Scientist: The surface this antibody Fv covers on ribosome hibernation promoting factor is a highly charged patch, formed by two helices and an adjoining loop.

The target is: MQVNITGHHVEITQALRNYVENKCERLERHFDQLTNIHVVLSVEKTRQKAEATLHVSKANVFASSEDEDMYTAIDDLVDKLDRQIKKHREKLTDHHRSEGIMKKQQQG

The starting binder is: VH: QVQLVQSGAEVKKPGASVKVSCKASGYTVTDYYMNWVRQAPGQGLEWMGDINFKRGSTQYDKKFQGRVTMTRDTSISTAYMELSRLRSDDTAVYYCAREEDLPGEVYGMDVWGQGTTVTVSS VL: DIQMTQSPSFLSASVGDRVTITCRASQGDSDFLAWYQQKPEKAPKRLIYAASTLSSGVPSRFSGSGSGTEFTLTISSLQPEDFATYYCQQHGVFSITFGQGTKLEIK

The predicted pose of the binder on its target:
């Protein structure tokens, strides 16, 4: 999955970048249909905001979150994305059998 | 043959740190996460965290955040777990266990190390 | 954030019995649940992954079922080597959690 991060009135430090990228890695571990995500981190006065547009197969999911702490805002964002991806995944389950056959060859 | 071999038993005093190693052989380590799981005497399994061998990215359970550091050296196929500011309730057997890194697939921990006993006592 | 509750915590049974262990997750609608067997002084061994897929080399008397928040491990005819402690493990996106364990002892 390709991860793009944009800052508005906040410096995207290596620590923030790593945190976002690690959370995206965890999403991809559970969902193989993720292609790219664009994350926007912004600060308005005392509010830390995290927004994302995530491409899942042929669809887009959007989420946003705000908190006084940016890391908390990112955690809430990815929780919302997880719930939306799970809802989208239910729509795709009709095709799972043929792809699952290939994955059984990984034992041994 | 796939194998995980851990470093030997450790006896530590409260306040010290311990670093346990886990050497992997018989497979491509960069295709796997390495998990660390501990078990106190007479207790259940407790997940501590994991590390991606390829990327070096980590995830820690909240209980250990700030006290645990997981690293790896791909050139010698070895993962490390370091736990600092040890307390008597950190006395446990510490296991490494691999887990395959495949998008959309979670297989759990298929191969485990033999365990490393860490005893924390005054 | 995910809590795993196993039932029962302790079970006494005879060779040949059918045994069922249940695991409930506080969160999760995925089938990413694994079952492990642990004998005294040994590392755990994975029995089942993805709720129902049997690991290579595990006897067919072991089976897993369930989805969402409730999962079951079944041993169809208990053997002497099956007396052990059993753990479920849910793999959430951001948390990995073991159940508290079920100790299975000979009656």
């Amino acid at each position: 999955m390709q991860v793009n991060i944009t800052g508005h009135h906040v410096e995207i430090t290596q620590a923030l970048r790593n945190y976002v990228e690690n959370k995206c890695e965890r999403l991809e571990r559970h969902f193989d249909q993720l292609t790219n995500i664009h994350v926007v981190l912004s600060v308005e006065k005392t509010r830390q905001k995290a927004e994302a547009t995530l491409h899942v197969s042929k669809a887009n999911v959007f989420a946003s979150s705000e908190d006084e702490d940016m890391y908390t805002a990112i955690d809430d964002l990815v929780d919302k994305l997880d719930r939306q991806i799970k809802k989208h995944r239910e729509k795709l389950t009709d095709h799972h059998r043929s792809e699952g056959i290939m994955k059984k060859q990984q034992q041994g | 043959q796939v194998q995980l071999v851990q470093s030997g038993a450790e006896v530590k005093k409260p306040g010290a740190s311990v670093k346990v190693s886990c050497k992997a052989s018989g497979y491509t380590v960069t295709d796997y996460y390495m998990n660390w799981v501990r078990q106190a005497p007479g207790q259940g399994l407790e997940w501590m965290g994991d590390i991606n061998f390829k990327r070096g990215s980590t995830q820690y359970d909240k209980k250990f955040q700030g006290r645990v550091t997981m690293t790896r050296d791909t050139s010698i196929s070895t993962a490390y777990m370091e736990l600092s500011r040890l307390r008597s309730d950190d006395t446990a057997v510490y296991y490494c266990a691999r887990e395959e890194d495949l998008p959309g697939e979670v297989y759990g921990m298929d191969v485990w190390g033999q365990g490393t006993t860490v005893t924390v006592s005054s | 954030d995910i809590q795993m509750t196993q039932s029962p915590s302790f079970l006494s049974a005879s060779v040949g019995d059918r045994v069922t262990i249940t695991c409930r997750a506080s969160q999760g609608d995925s089938d990413f649940l694994a079952w492990y067997q642990q004998k005294p002084e040994k590392a755990p061994k994975r029995l089942i992954y993805a709720a129902s897929t049997l690991s290579s080399g595990v006897p067919s008397r072991f089976s897993g079922s369930g989805s969402g928040t409730e999962f079951t491990l079944t041993i169809s005819s208990l053997q002497p080597e099956d007396f052990a402690t059993y753990y479920c493990q849910q793999h959430g996106v951001f948390s990995i959690t073991f159940g508290q364990g079920t100790k299975l002892e000979i009656k």

Colleague: The structures and changes in binding here are all computed, not measured. H: and L: mark the binder's heavy and light chains, each numbered sequentially, and unprefixed residues are the target's.

Scientist: Which binds more tightly, the start or the variant with H:Q59->D, H:E105->K and L:F94->L?

Colleague: The variant, by prediction, so all three substitutions carry forward. H:D59 replaces packing against R26 with a salt bridge, H:K105 loses a backbone hydrogen bond to R29, and L:L94 leaves K23, R26 and V78 for D79. The pose shifts, pairing H:K62 with D75 but separating H:D50 from R26. No single substitution can take the credit.

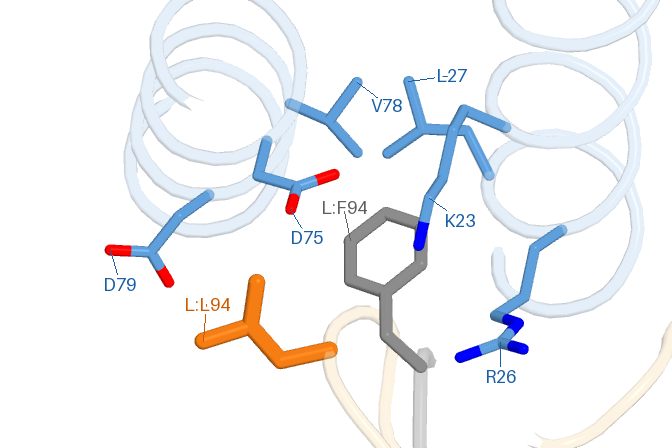
L:F94->L near K23, R26, V78 and D79, with the old side chain gray, the new one orange and target residues blue. In every panel, a dashed line is a polar contact in that particular model; a bond that most other predictions lack is treated as absent in the text.

Scientist: Is binding better after L:I96->Q?

Colleague: No, it is predicted to be far worse. L:I96 only grazes R26, yet the variant has no reliable pose. Perhaps this hydrophobic side chain supports its loop in a way polar glutamine cannot.

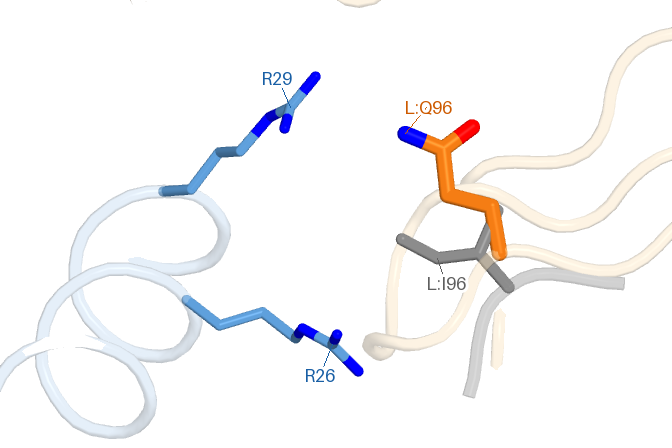
L:I96->Q overlaid on the earlier pose, near R26 and R29.

Scientist: Is the H:D101->N variant stronger or weaker?

Colleague: Stronger in the model, and it becomes the best design so far. Neither residue holds a steady target contact, but H:D50 regains R26, while H:Y33 packs against E25 and H:N52 hydrogen-bonds to it. Removing the charge may help indirectly by settling CDR-H3.

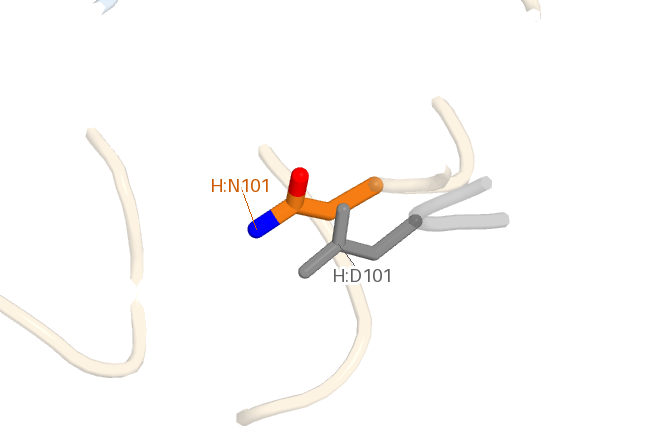
H:D101->N, with no target residue close enough to draw.

Scientist: Do H:K105->A and L:V93->D improve complementarity?

Colleague: No, predicted binding worsens sharply, and no dependable pose emerges. H:K105 only brushes R29, whereas L:V93 nestles against R26, L27, V78 and D82. An acid beside hydrophobic residues and another acid is the likelier culprit.

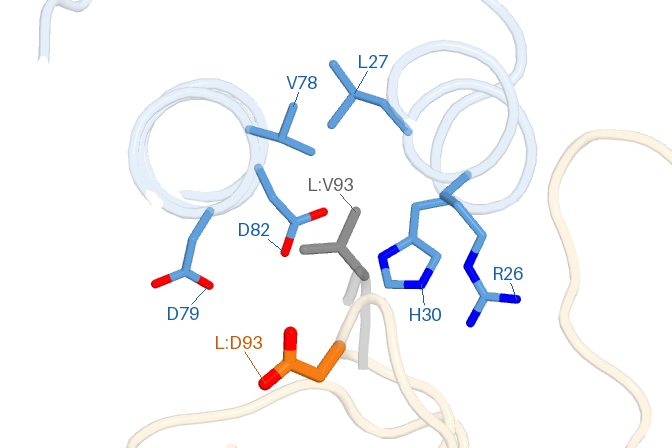
L:V93->D overlaid on the earlier pose, near L27, V78 and D82.

Scientist: Suppose someone swaps in H:D50->L, L:G92->K and L:L94->I. Is that an upgrade?

Colleague: No, a large predicted downgrade. Leucine forfeits H:D50's salt bridges to R26 and R29. L:K92 pairs with D79 but approaches positive R83, and L:I94 keeps D75 and D79 while losing V78. The lost bridges plausibly matter most.

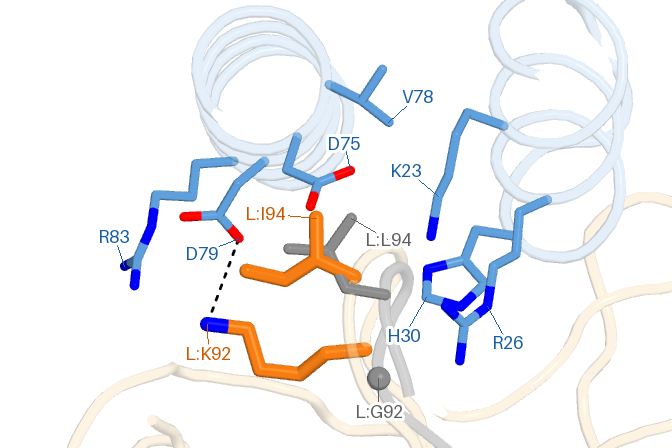
L:L94->I and L:G92->K near R26, D75, D79 and R83.

Scientist: If we make H:N52->Y, H:T58->I and H:D59->S, do we lose affinity?

Colleague: Yes, predicted affinity falls. CDR-H2 gives up hydrogen bonds from H:N52 to E25 and from the H:T58 backbone to N22, plus H:D59's salt bridges to K23 and R26. Tyrosine packing against E25 and a serine hydrogen bond to R26 apparently do not compensate.

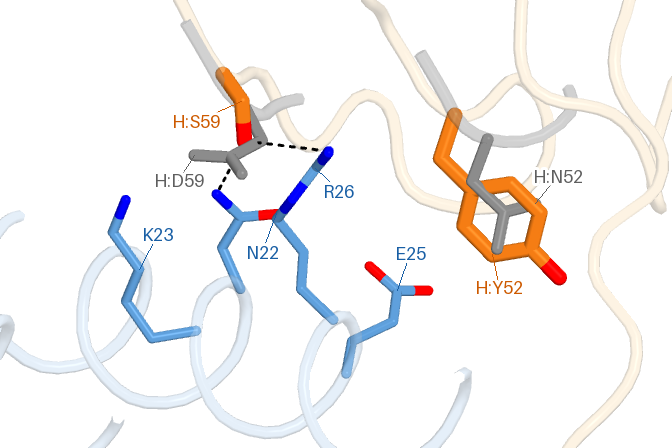
H:D59->S and H:N52->Y near N22, K23, E25 and R26.

Scientist: Compare H:K105->M with the best design so far. Which binds more tightly?

Colleague: The best design so far, as modelled. Methionine restores a backbone hydrogen bond to R29, but salt bridges from H:D50 to R26 and H:D59 to K23 disappear. Lysine scarcely touches the target, so its advantage seems indirect.

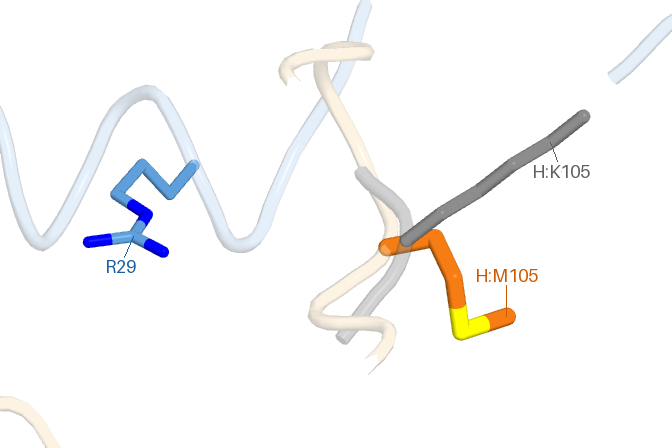
H:K105->M beside R29.

Scientist: Is binding better after H:G104->S and L:D29->W?

Colleague: No, it is computed to be much worse, with no trustworthy pose. H:G104 ordinarily bonds to R29's backbone, and L:D29 pairs with K86. Serine may constrain the loop, and tryptophan cannot form that salt bridge. Either could be responsible.

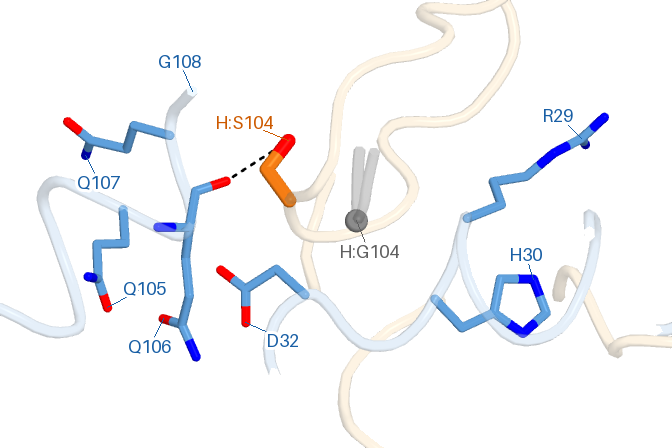
H:G104->S near R29, H30 and D32.

Scientist: Is the variant with L:Q27->W and L:F32->T stronger or weaker?

Colleague: Neither. It is predicted to be about on par and is not kept. Tryptophan trades a hydrogen bond to R83 for packing against R83 and K86. Threonine loses the ring's contact with H30, which H:V106 now touches, so gains and losses may cancel.

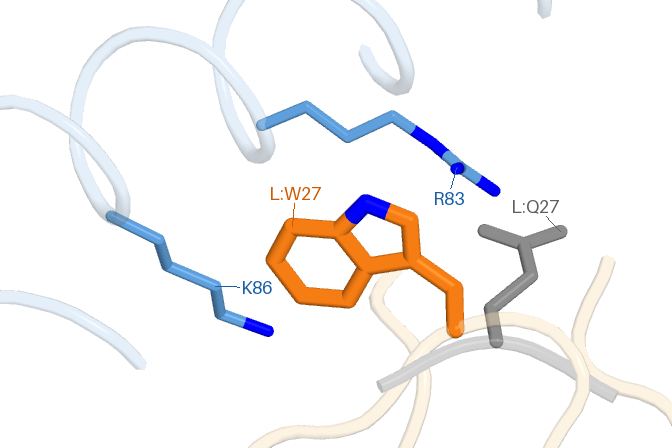
L:Q27->W beside R83 and K86.

Scientist: Does H:G104->T improve the fit?

Colleague: No, modelled binding worsens greatly. Threonine keeps the backbone bond to R29 and adds packing against H30, F31 and D32, but H:Y33 loses its packing with E25 and L:H91 its hydrogen bond to R26. A side chain here may wedge the surfaces out of alignment.

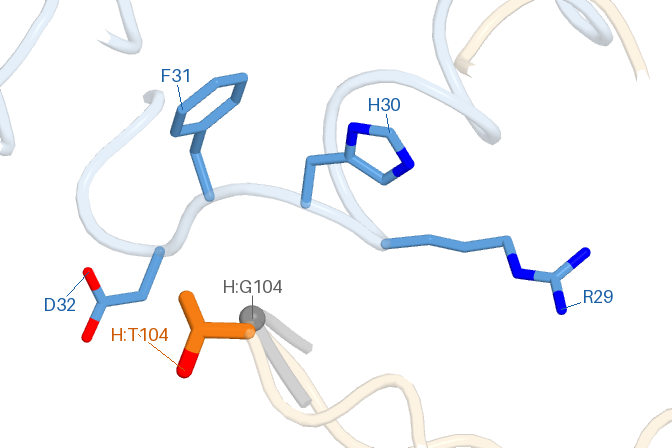
H:G104->T near R29, H30, F31 and D32.

Scientist: Would H:G104->Q, L:Q27->W and L:V93->Y be an upgrade?

Colleague: No, a steep predicted downgrade, without a credible pose. Large side chains replace both the glycine against R29 and the valine against L27 and V78, which suggests crowding. L:W27, tolerated earlier beside R83, is less suspect.

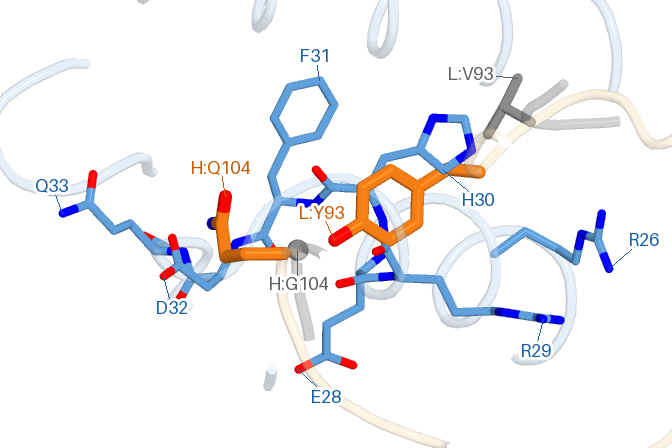
L:V93->Y and H:G104->Q overlaid on the earlier pose, near R26, R29 and H30.

Scientist: Do we lose affinity with H:P103->S, L:T53->S and L:L94->F?

Colleague: Yes, expected affinity drops a long way. H:S103 loses proline's packing against D32, while L:S53 stays off the interface. L:F94 returns to K23, keeping V78 but leaving D75 and D79, and H:K62 loses D75. The blame cannot be apportioned.

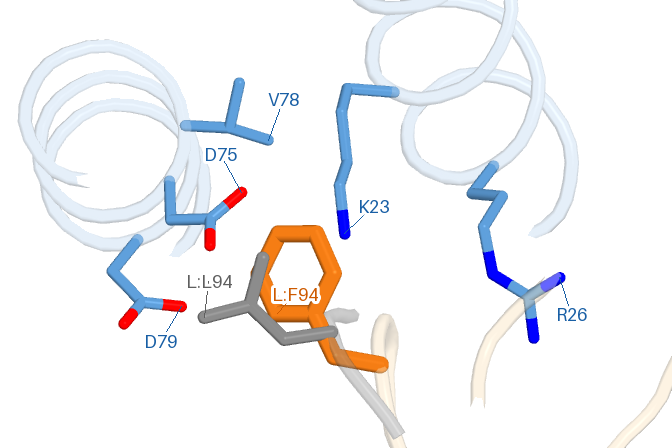
L:L94->F near K23, D75, V78 and D79.

Scientist: Which binds more tightly, the best design so far or the variant with H:D59->L and L:S95->G?

Colleague: The variant, by prediction, and both substitutions are kept. Leucine surrenders salt bridges to K23 and R26 but still lies against R26. L:G95 loses a marginal touch on R26, and H:G104 gains a backbone bond to E28. Leucine may suit arginine's hydrocarbon stem, or glycine may relax CDR-L3.

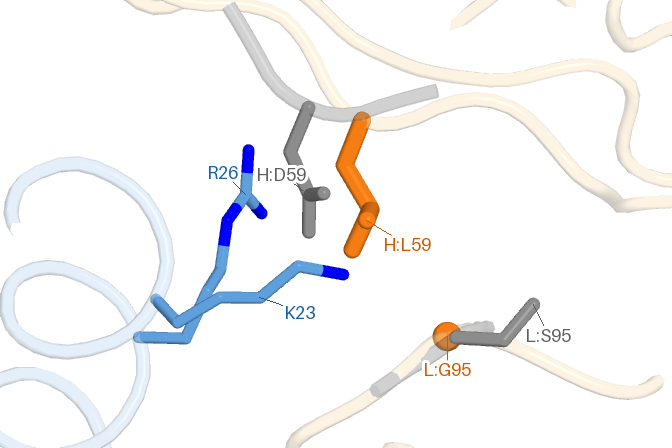
H:D59->L and L:S95->G near K23 and R26.

Scientist: Is binding better after H:D50->Y?

Colleague: No, far worse in the model. Tyrosine hydrogen-bonds to R26 and R29 and rests against R29, but the R26 salt bridge goes, as does a backbone bond from H:K105 to R29. This spot seems to prefer a compact acid.

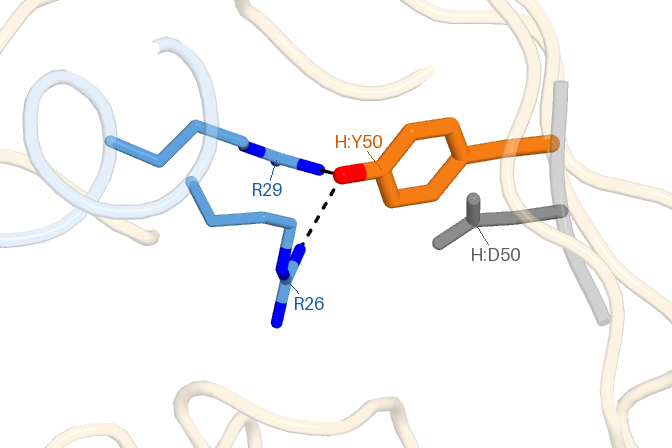
H:D50->Y beside R26 and R29.

Scientist: Is the L:S30->D variant stronger or weaker?

Colleague: About level, as predicted, so serine stays. Where serine skims K86, aspartate packs against it, hydrogen-bonds to H30 and pairs with R89. Repulsion from nearby D82 may offset those gains.

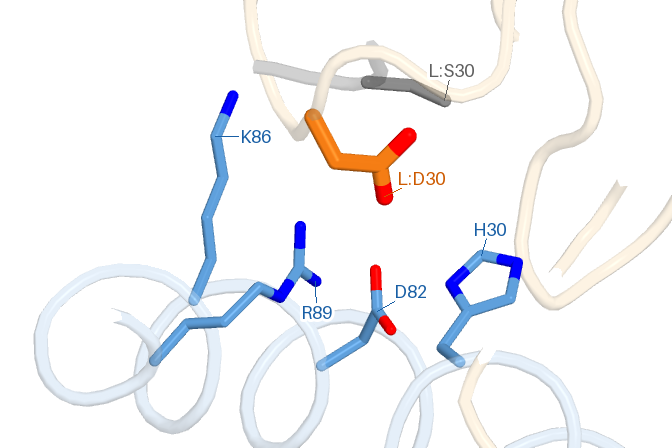
L:S30->D near H30, D82, K86 and R89.

Scientist: Do H:Y33->E and H:D50->Q improve complementarity?

Colleague: No, computed binding worsens. H:E33 forms salt bridges with R26 and R29, where the ring used to pack, but faces E25 with a like charge instead of a hydrogen bond. H:Q50 reduces its R26 salt bridge to a hydrogen bond. Relocating the acid appears a poor trade.

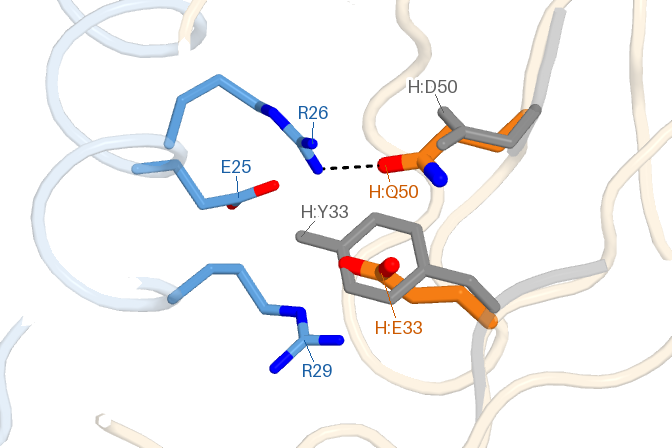
H:Y33->E and H:D50->Q near E25, R26 and R29.

Scientist: Suppose we swap in H:T58->G and H:P103->W. An upgrade?

Colleague: No, a large predicted downgrade. H:G58 still grazes N22, and H:W103 adds E28 to its packing with D32. The contacts do not explain the loss, though both substitutions could loosen the backbone.

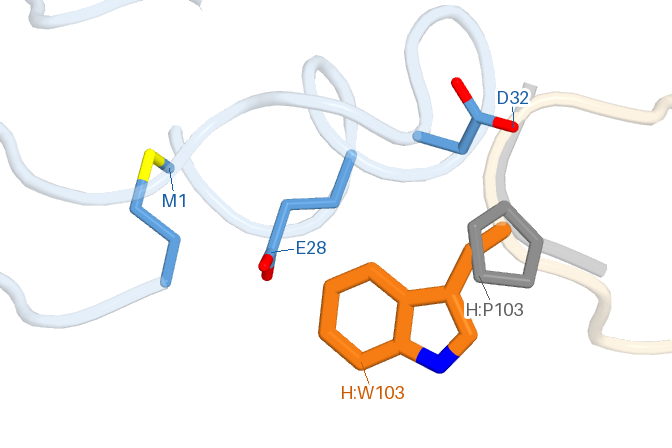
H:P103->W near E28 and D32.

Scientist: If we make H:E99->D, do we lose affinity?

Colleague: No, predicted affinity holds, probably because the shorter acid preserves the salt bridge to R29. With no clear gain, glutamate stays.

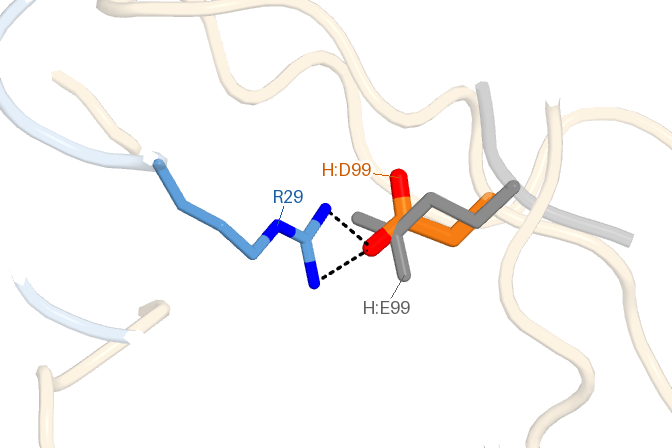
H:E99->D beside R29.

Scientist: Which design is best overall?

Colleague: The one carrying H:Q59->L, H:D101->N, H:E105->K, L:F94->L and L:S95->G, which is predicted to bind far better than the start.

Its sequence is: VH: QVQLVQSGAEVKKPGASVKVSCKASGYTVTDYYMNWVRQAPGQGLEWMGDINFKRGSTLYDKKFQGRVTMTRDTSISTAYMELSRLRSDDTAVYYCAREENLPGKVYGMDVWGQGTTVTVSS VL: DIQMTQSPSFLSASVGDRVTITCRASQGDSDFLAWYQQKPEKAPKRLIYAASTLSSGVPSRFSGSGSGTEFTLTISSLQPEDFATYYCQQHGVLGITFGQGTKLEIK

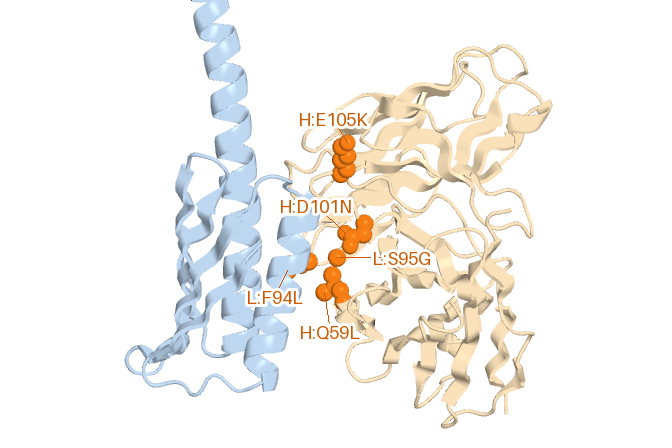
The final complex, with the target pale blue, the binder pale orange and side chains that differ from the start as orange spheres.

Scientist: What does this target want from a binder?

Colleague: The predictions favor surrounding R26 and R29 with both charge and packing: acids at H:50 and H:99, the rings of H:Y33 and L:H91, and leucine at H:59. E25 takes hydrogen bonds from H:Y33, H:N52 and H:S57. Modest hydrophobic side chains seem to suit L:93, between the helices, and L:94, beside D75. In CDR-H3, they favor glycine at H:104 against the target's backbone, asparagine over aspartate at H:101, lysine over methionine at H:105, and probably proline at H:103.

They disfavor a side chain at H:104, losing the acid at H:50, and glutamine at L:96. Charge or bulk at L:93 also looks risky, though that evidence comes only from combined substitutions. Extra contacts alone do not assure better predicted binding.